Designing a minibinder for MobA

The target is molybdopterin-guanine dinucleotide biosynthesis protein MobA from Burkholderiales.

Target sequence: MSTAERQAPGRPQAERQSATAPAGAAAIVLAAGRARRYGRDKRLEPVGAMPMFLHAALLLQHVADTLVVLGPEDESQARLLAEHGVDSVHCPQAAQGMGHSLACGVAQRREAAGWFVMPADMPFIRPATLDALARAAAEHELAAPAYQGRRGHPVWFARRYLPQLLALSGDRGARAILEAGEPFLLPVDDPGCVWDVDRPEDLERMLRAAGVQNQ

Starting binder: GLTRRERRNLRFMKFMRPQLSERMPSLRKQIADSEPDSDESEDARRRLAKAIAEYDALKAGDLDEFVRLQ

Computed backbone of the complex, before any changes:
Amino acid sequence: MSTAERQAPGRPQAERQSATAPAGAAAIVLAAGRARRYGRDKRLEPVGAMPMFLHAALLLQHVADTLVVLGPEDESQARLLAEHGVDSVHCPQAAQGMGHSLACGVAQRREAAGWFVMPADMPFIRPATLDALARAAAEHELAAPAYQGRRGHPVWFARRYLPQLLALSGDRGARAILEAGEPFLLPVDDPGCVWDVDRPEDLERMLRAAGVQNQ
Amino acid sequence: GLTRRERRNLRFMKFMRPQLSERMPSLRKQIADSEPDSDESEDARRRLAKAIAEYDALKAGDLDEFVRLQ
């Protein structure tokens, strides 16, 4: 059963498995944020057949085992994730900002080789973008996709960023790390990597552009 | 029994198959509505063929083939 061995003799191993993320990588979906402008729980808005946050989590499983960070009282969301085989952790300080949420998630995956990080309100990232980012993660310690010059998500952090990620607090998330670290920016033709859903009309427009019909 | 990675991959493939199949009617309509031999028609045909191949790979449980098609 050696599918890799059926290729040309002597082929470099890195070229053979180009879409595989680094072994032991984790993915973190930040889903503890408040939806102040949205008017209702944005995480539960349908994207196709599933709530948005679950859709985002299942999509990100393409690159790594995915952990969803929830607020301290998000028990029904945790149950829904568990029903779909997706791990979650409750962050007690989630209301204090996205930096606390990310630190909680990284702490729960402290032994990982690195982390792909994105918010739960970005469900329209294409699998091709994730494949390309996984390849970049094998060669870069800090990477993100970029659409028309704008840095997007997910963001890849290699293991050496563990101390900085654990130290995060406040509302800025990983912005200071990204500004100081000069990430490798992977050009992609995927506007979904920079689309976040802020208002219901955004979601309707993005579903149409992505060709997704809600069931 | 399945490993953790194998279970994760099965979840992704089950999640992704309906995403692909739900795009196919729209692509077939684009082909039907476009001028024969136009760039629009050829692009829609290429995208449809890709979606079908991706769907078949996932239906067969072949995530490696799905990745190669990206």

All structures and binding outcomes here are predicted by computation rather than measured.

1. Problem: Are Q19->E, S21->K and E22->V in the starting binder's helix 1 predicted to strengthen or weaken the complex? Solution: They strengthen it, and this candidate becomes the baseline. Q19 only grazes target H55, whereas E19 rests against it and hydrogen-bonds to the backbone of target A49. V22 replaces a hydrogen bond to target Q215 with packing. Position 21 has no lasting contact either way, and binder M16 leaves target P127. The closer fit at 19 may explain the gain, but no substitution is tested alone.

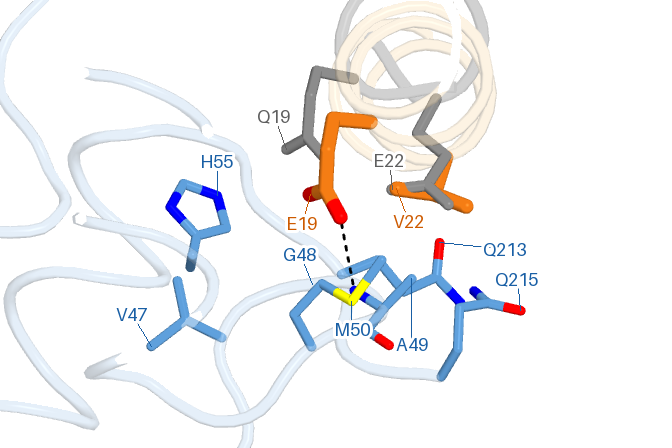
Q19->E and E22->V near target A49, H55 and Q215, with old side chains gray, new ones orange and target residues blue. In every panel, a dashed line is a polar contact in that particular model; some don't hold up in repeat predictions, and the text doesn't count them.

2. Problem: Weaker or stronger in prediction: the baseline with R23->Q, D39->E, R47->M and Q70->S? Solution: Stronger, so all four carry forward. R23 merely brushes the target, while Q23 hydrogen-bonds to the target's A210 backbone and lies against its G211 and V212. In helix 2, M47 adds a nonpolar contact with target A210, and position 39 stays unengaged. S70 keeps the bond to the target's A128 backbone and adds packing against its P127. Binder R8 loses its salt bridge to target D65, a cost the new contacts may together outweigh.

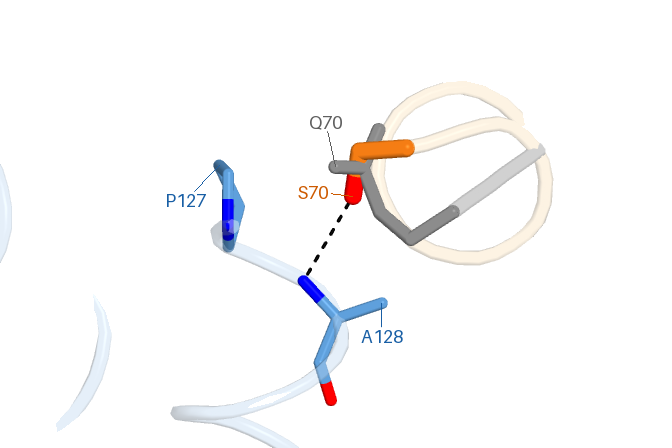
Q70->S beside target P127 and A128, with the old binder laid onto the new pose.

3. Problem: Any predicted binding penalty from P25->G? Solution: None; it's a bonus, and G25 joins the baseline. Neither residue makes steady contact with the target, so the effect is probably indirect: removing proline may let helix 1 settle better. Binder R4 and R8 recover their packing and salt bridge, respectively, with target D65, and binder E19 gains a hydrogen bond to target H55. Binder Q30 loses one to the backbone of target R208.

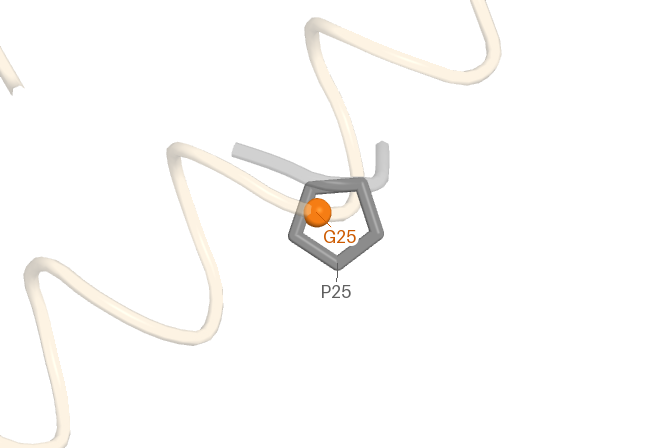
P25->G, with no target residue close enough to draw.

4. Problem: Do D64->P and S70->Q strengthen or weaken the modelled complex? Solution: They weaken it, and the baseline stands. In helix 3, P64 still meets target R16 and Q17 but lacks aspartate's hydrogen bonds to target S18. Q70 lies against target P127 and A128 without serine's backbone bond. Proline may strain the helix, or the lost bond at 70 may matter; this candidate cannot separate the two.

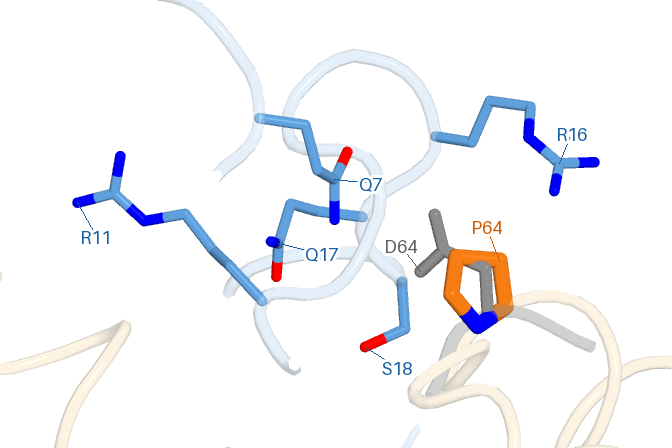
D64->P near target R16, Q17 and S18.

5. Problem: Weaker or stronger: predicted binding with F15->L, Q23->Y and A60->D? Solution: Much weaker, so the candidate is dropped. It has no reliable placement on the target, leaving only the old contacts as clues. F15 sits against target M50, H55, L58 and L59, a largely hydrophobic patch that the smaller leucine may fill poorly. Tyrosine could also forfeit Q23's bond to target A210, while A60 only skims target R6.

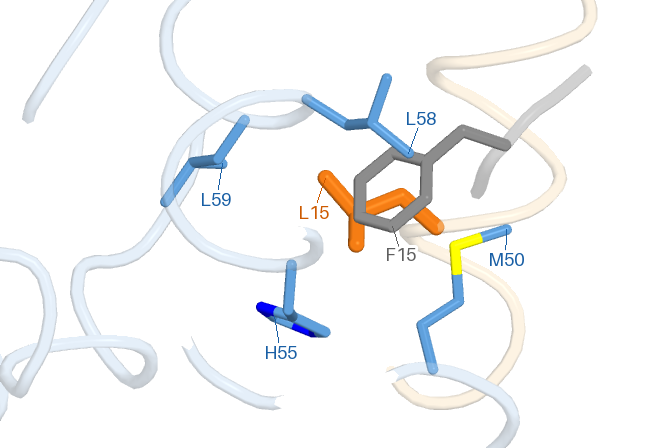
F15->L among target M50, H55, L58 and L59.

6. Problem: Any computed binding penalty from D64->W, E65->W and V67->Y? Solution: None to speak of, and no bonus either, so the baseline stays. These helix 3 aromatics give up hydrogen bonds to target S18, a salt bridge to target R11 and packing against target D131. The binder shifts: its E19 leaves target G48 and A49, while its R11 reaches target H84 and G85 and its M16 meets target P127. Gains and losses may cancel.

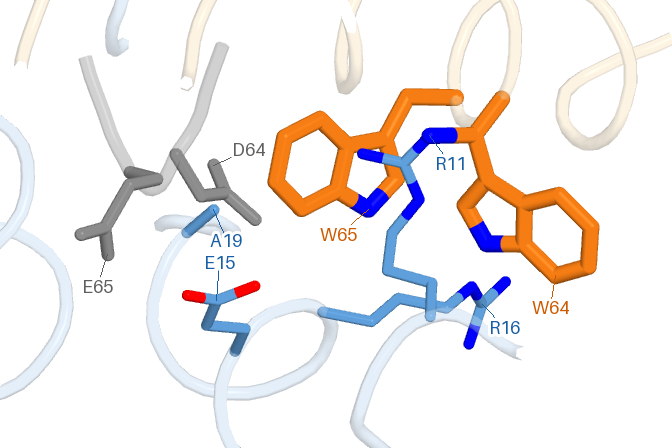
D64->W and E65->W near target R11 and R16, with the old binder laid onto the new pose.

7. Problem: Are E39->D and A60->N expected to strengthen or weaken the complex? Solution: They do neither appreciably and are not kept. Both lie in helix 2. Position 39 holds no contact with either acid, and N60 loses only alanine's glancing touch on target R6, so little appears to be at stake.

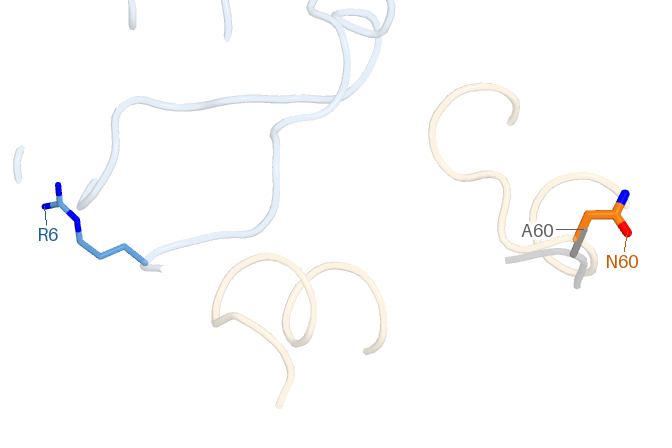
A60->N near target R6.

8. Problem: Weaker or stronger, as modelled: the binder with R5->K, F15->V, V22->M and G61->K? Solution: Far weaker, and the baseline is retained. No dependable bound arrangement emerges. R5 and G61 have no steady contacts to lose, which casts suspicion on the other two sites. Valine is probably too short to cover F15's patch, and methionine may crowd target G48 and A49, where V22 fits.

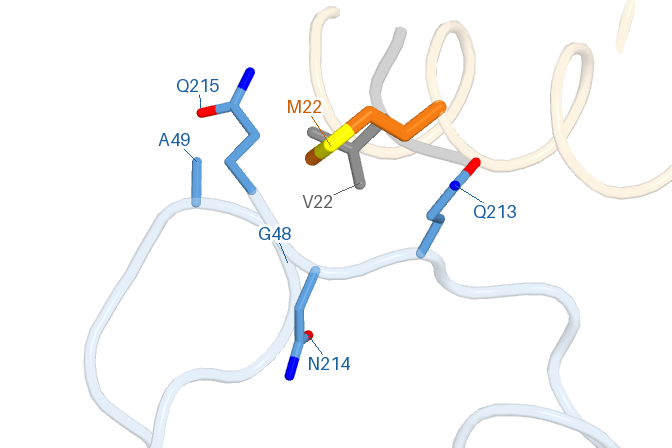
V22->M near target G48, A49 and Q215.

9. Problem: Any predicted binding penalty from D64->A? Solution: Essentially none, and no bonus either; D64 stays. Alanine loses the hydrogen bonds to target S18 and only brushes the target's R16 to S18 loop, while binder R4 stops packing against target D65. Aspartate's contacts apparently contribute little, perhaps because water satisfies these polar groups about as well.

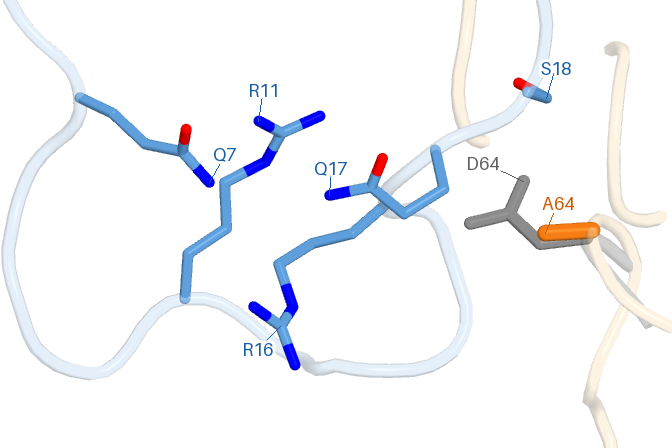
D64->A beside target R16, Q17 and S18.

10. Problem: Do R11->Y, F12->Q, E19->Y and G61->H strengthen or weaken the computed complex? Solution: They weaken it greatly and are discarded. The candidate cannot be placed with confidence. In the baseline, binder R11 hydrogen-bonds to target Q61, F12 nestles against target L59, H62 and P127, and E19 bonds to target A49 and H55. Polar glutamine probably replaces the ring poorly, and tyrosine may not fit glutamate's site, but their shares of the loss are unknown.

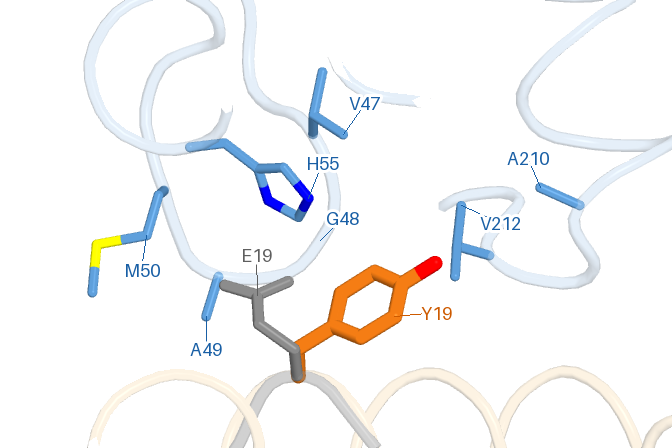
E19->Y near target G48, A49 and H55, with the candidate laid onto the baseline's pose.

11. Problem: Weaker or stronger: expected binding with R8->I, F15->A, Q23->A and Q30->W? Solution: Much weaker, leaving the baseline unchanged. The new contacts are too uncertain to read. Isoleucine cannot form R8's salt bridge to target D65, and alanine supplies neither F15's ring nor Q23's amide. Q30 has only light contacts to lose. Each candidate so far that shrinks F15 fares very poorly, suggesting an anchor, although other substitutions always accompany it.

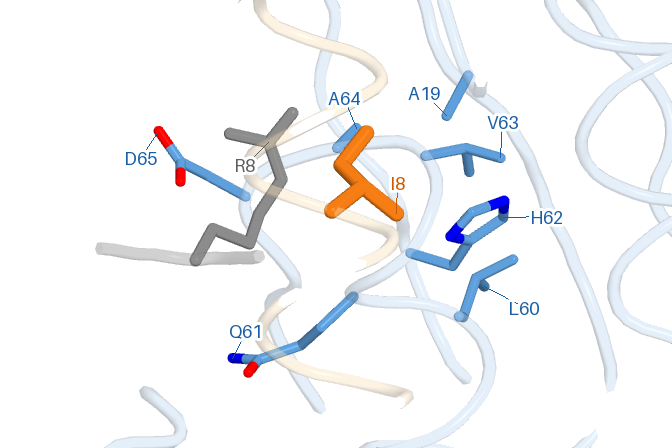
R8->I near target Q61, A64 and D65, with the candidate laid onto the baseline's pose.

12. Problem: Any modelled binding penalty from L27->P? Solution: Yes, a large one, so L27 stays. Leucine rests on target G211, and proline loses that contact. Hydrogen bonds from binder E19 to target H55 and from binder Q23 to target A210 also vanish, although binder S26 gains one to target Q213. Proline lacks the backbone NH that a helix uses, so distortion of helix 1 plausibly spreads the damage.

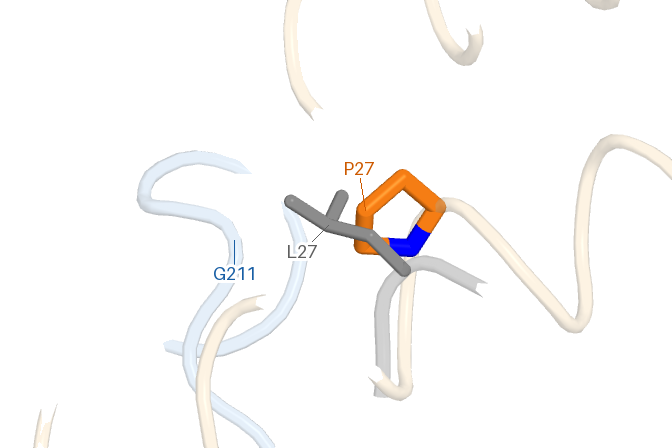
L27->P beside target G211.

13. Problem: Are R11->E, F12->K and F66->Q predicted to strengthen or weaken the complex? Solution: They weaken it sharply and are not adopted. No trustworthy pose results. Binder F12 and F66 both cover target P127 in the baseline, and charged or polar replacements probably suit that nonpolar ring badly. Reversing the charge of binder R11 may also disrupt its bond to target Q61.

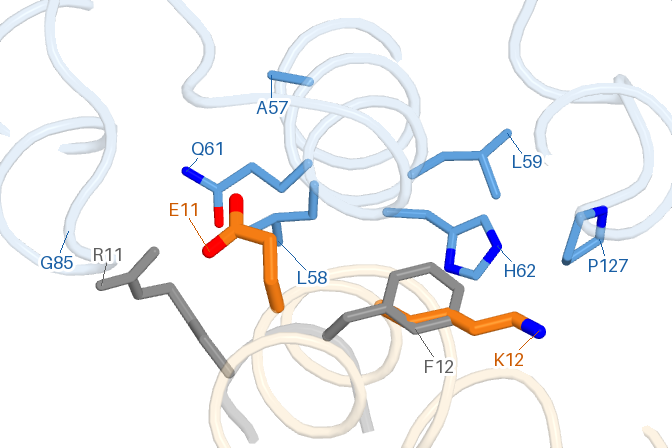
F12->K and R11->E near target L59, Q61, H62 and P127, with the candidate laid onto the baseline's pose.

14. Problem: Weaker or stronger in prediction: the binder with D64->H? Solution: Neither, to any clear degree, and the baseline holds. Histidine keeps just a faint touch on target S18 in place of aspartate's packing and hydrogen bonds. As with alanine, this loop contact seems dispensable.

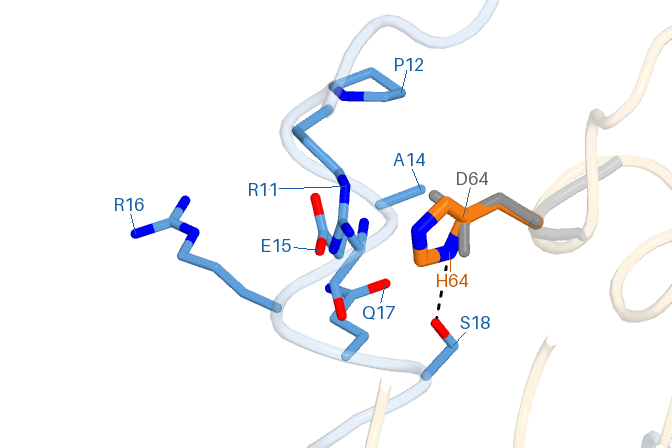
D64->H near target R16, Q17 and S18.

15. Problem: Any expected binding penalty from N9->D and Q30->T? Solution: None; it's a bonus, and both enter the baseline. D9 gives up a marginal contact with target H62. Where Q30 only grazes target R208, G211 and Q213, T30 hydrogen-bonds to target Q213 and N214. Its short, hydroxyl-bearing side chain may suit the target's polar tail, though a contribution from D9 cannot be excluded.

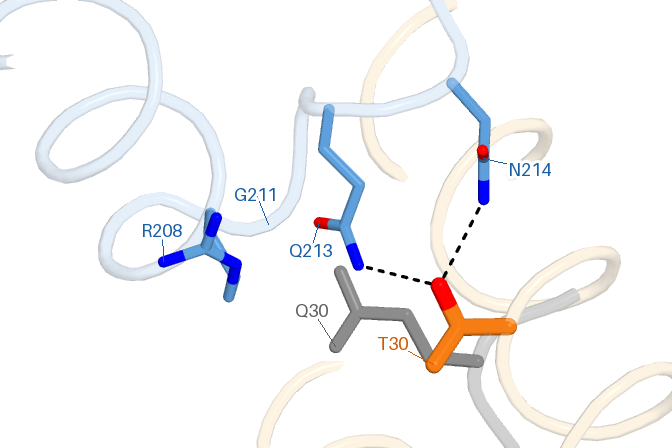
Q30->T near target R208, G211, Q213 and N214.

Candidate 15 is the best overall and is predicted to bind far better than the start. It carries N9->D, Q19->E, S21->K, E22->V, R23->Q, P25->G, Q30->T, D39->E, R47->M and Q70->S.

Final binder: GLTRRERRDLRFMKFMRPELKVQMGSLRKTIADSEPDSEESEDARRMLAKAIAEYDALKAGDLDEFVRLS

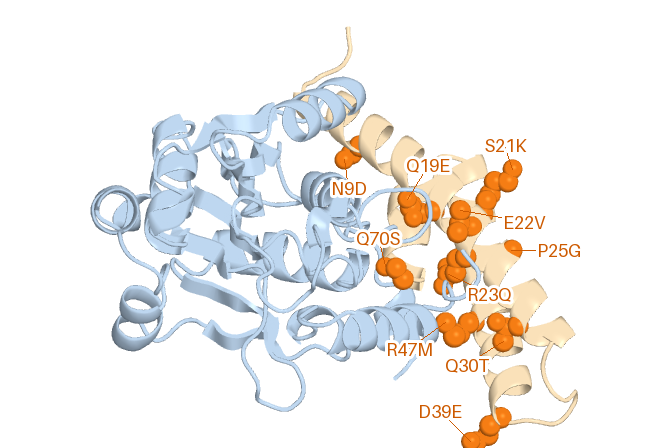
The final complex, with the target pale blue, the binder pale orange and side chains that differ from the start as orange spheres.

The predictions favor an interface carried by helix 1, though most evidence comes from grouped substitutions. Aromatic F12 and F15 cover the target's largely hydrophobic surface around M50, L58, L59 and P127. Positive R4 and R8 face target D65, and binder R11 bonds to target Q61. Further along, the favored design has glutamate at 19 for target A49 and H55, compact valine at 22, glutamine at 23 for the target's A210 backbone, leucine at 27, and small hydroxyl side chains at 26 and 30 for target Q213 and N214. Nonpolar M47 and F66 and a small polar S70 add contacts from outside that helix.

Binder position 64 tolerates alanine or histidine, and 39 and 60 accept the changes tried in candidate 7. The predictions disfavor proline in helix 1 at 25 or 27, and possibly in helix 3 at 64, as well as combinations that shrink F15 or make F12 polar.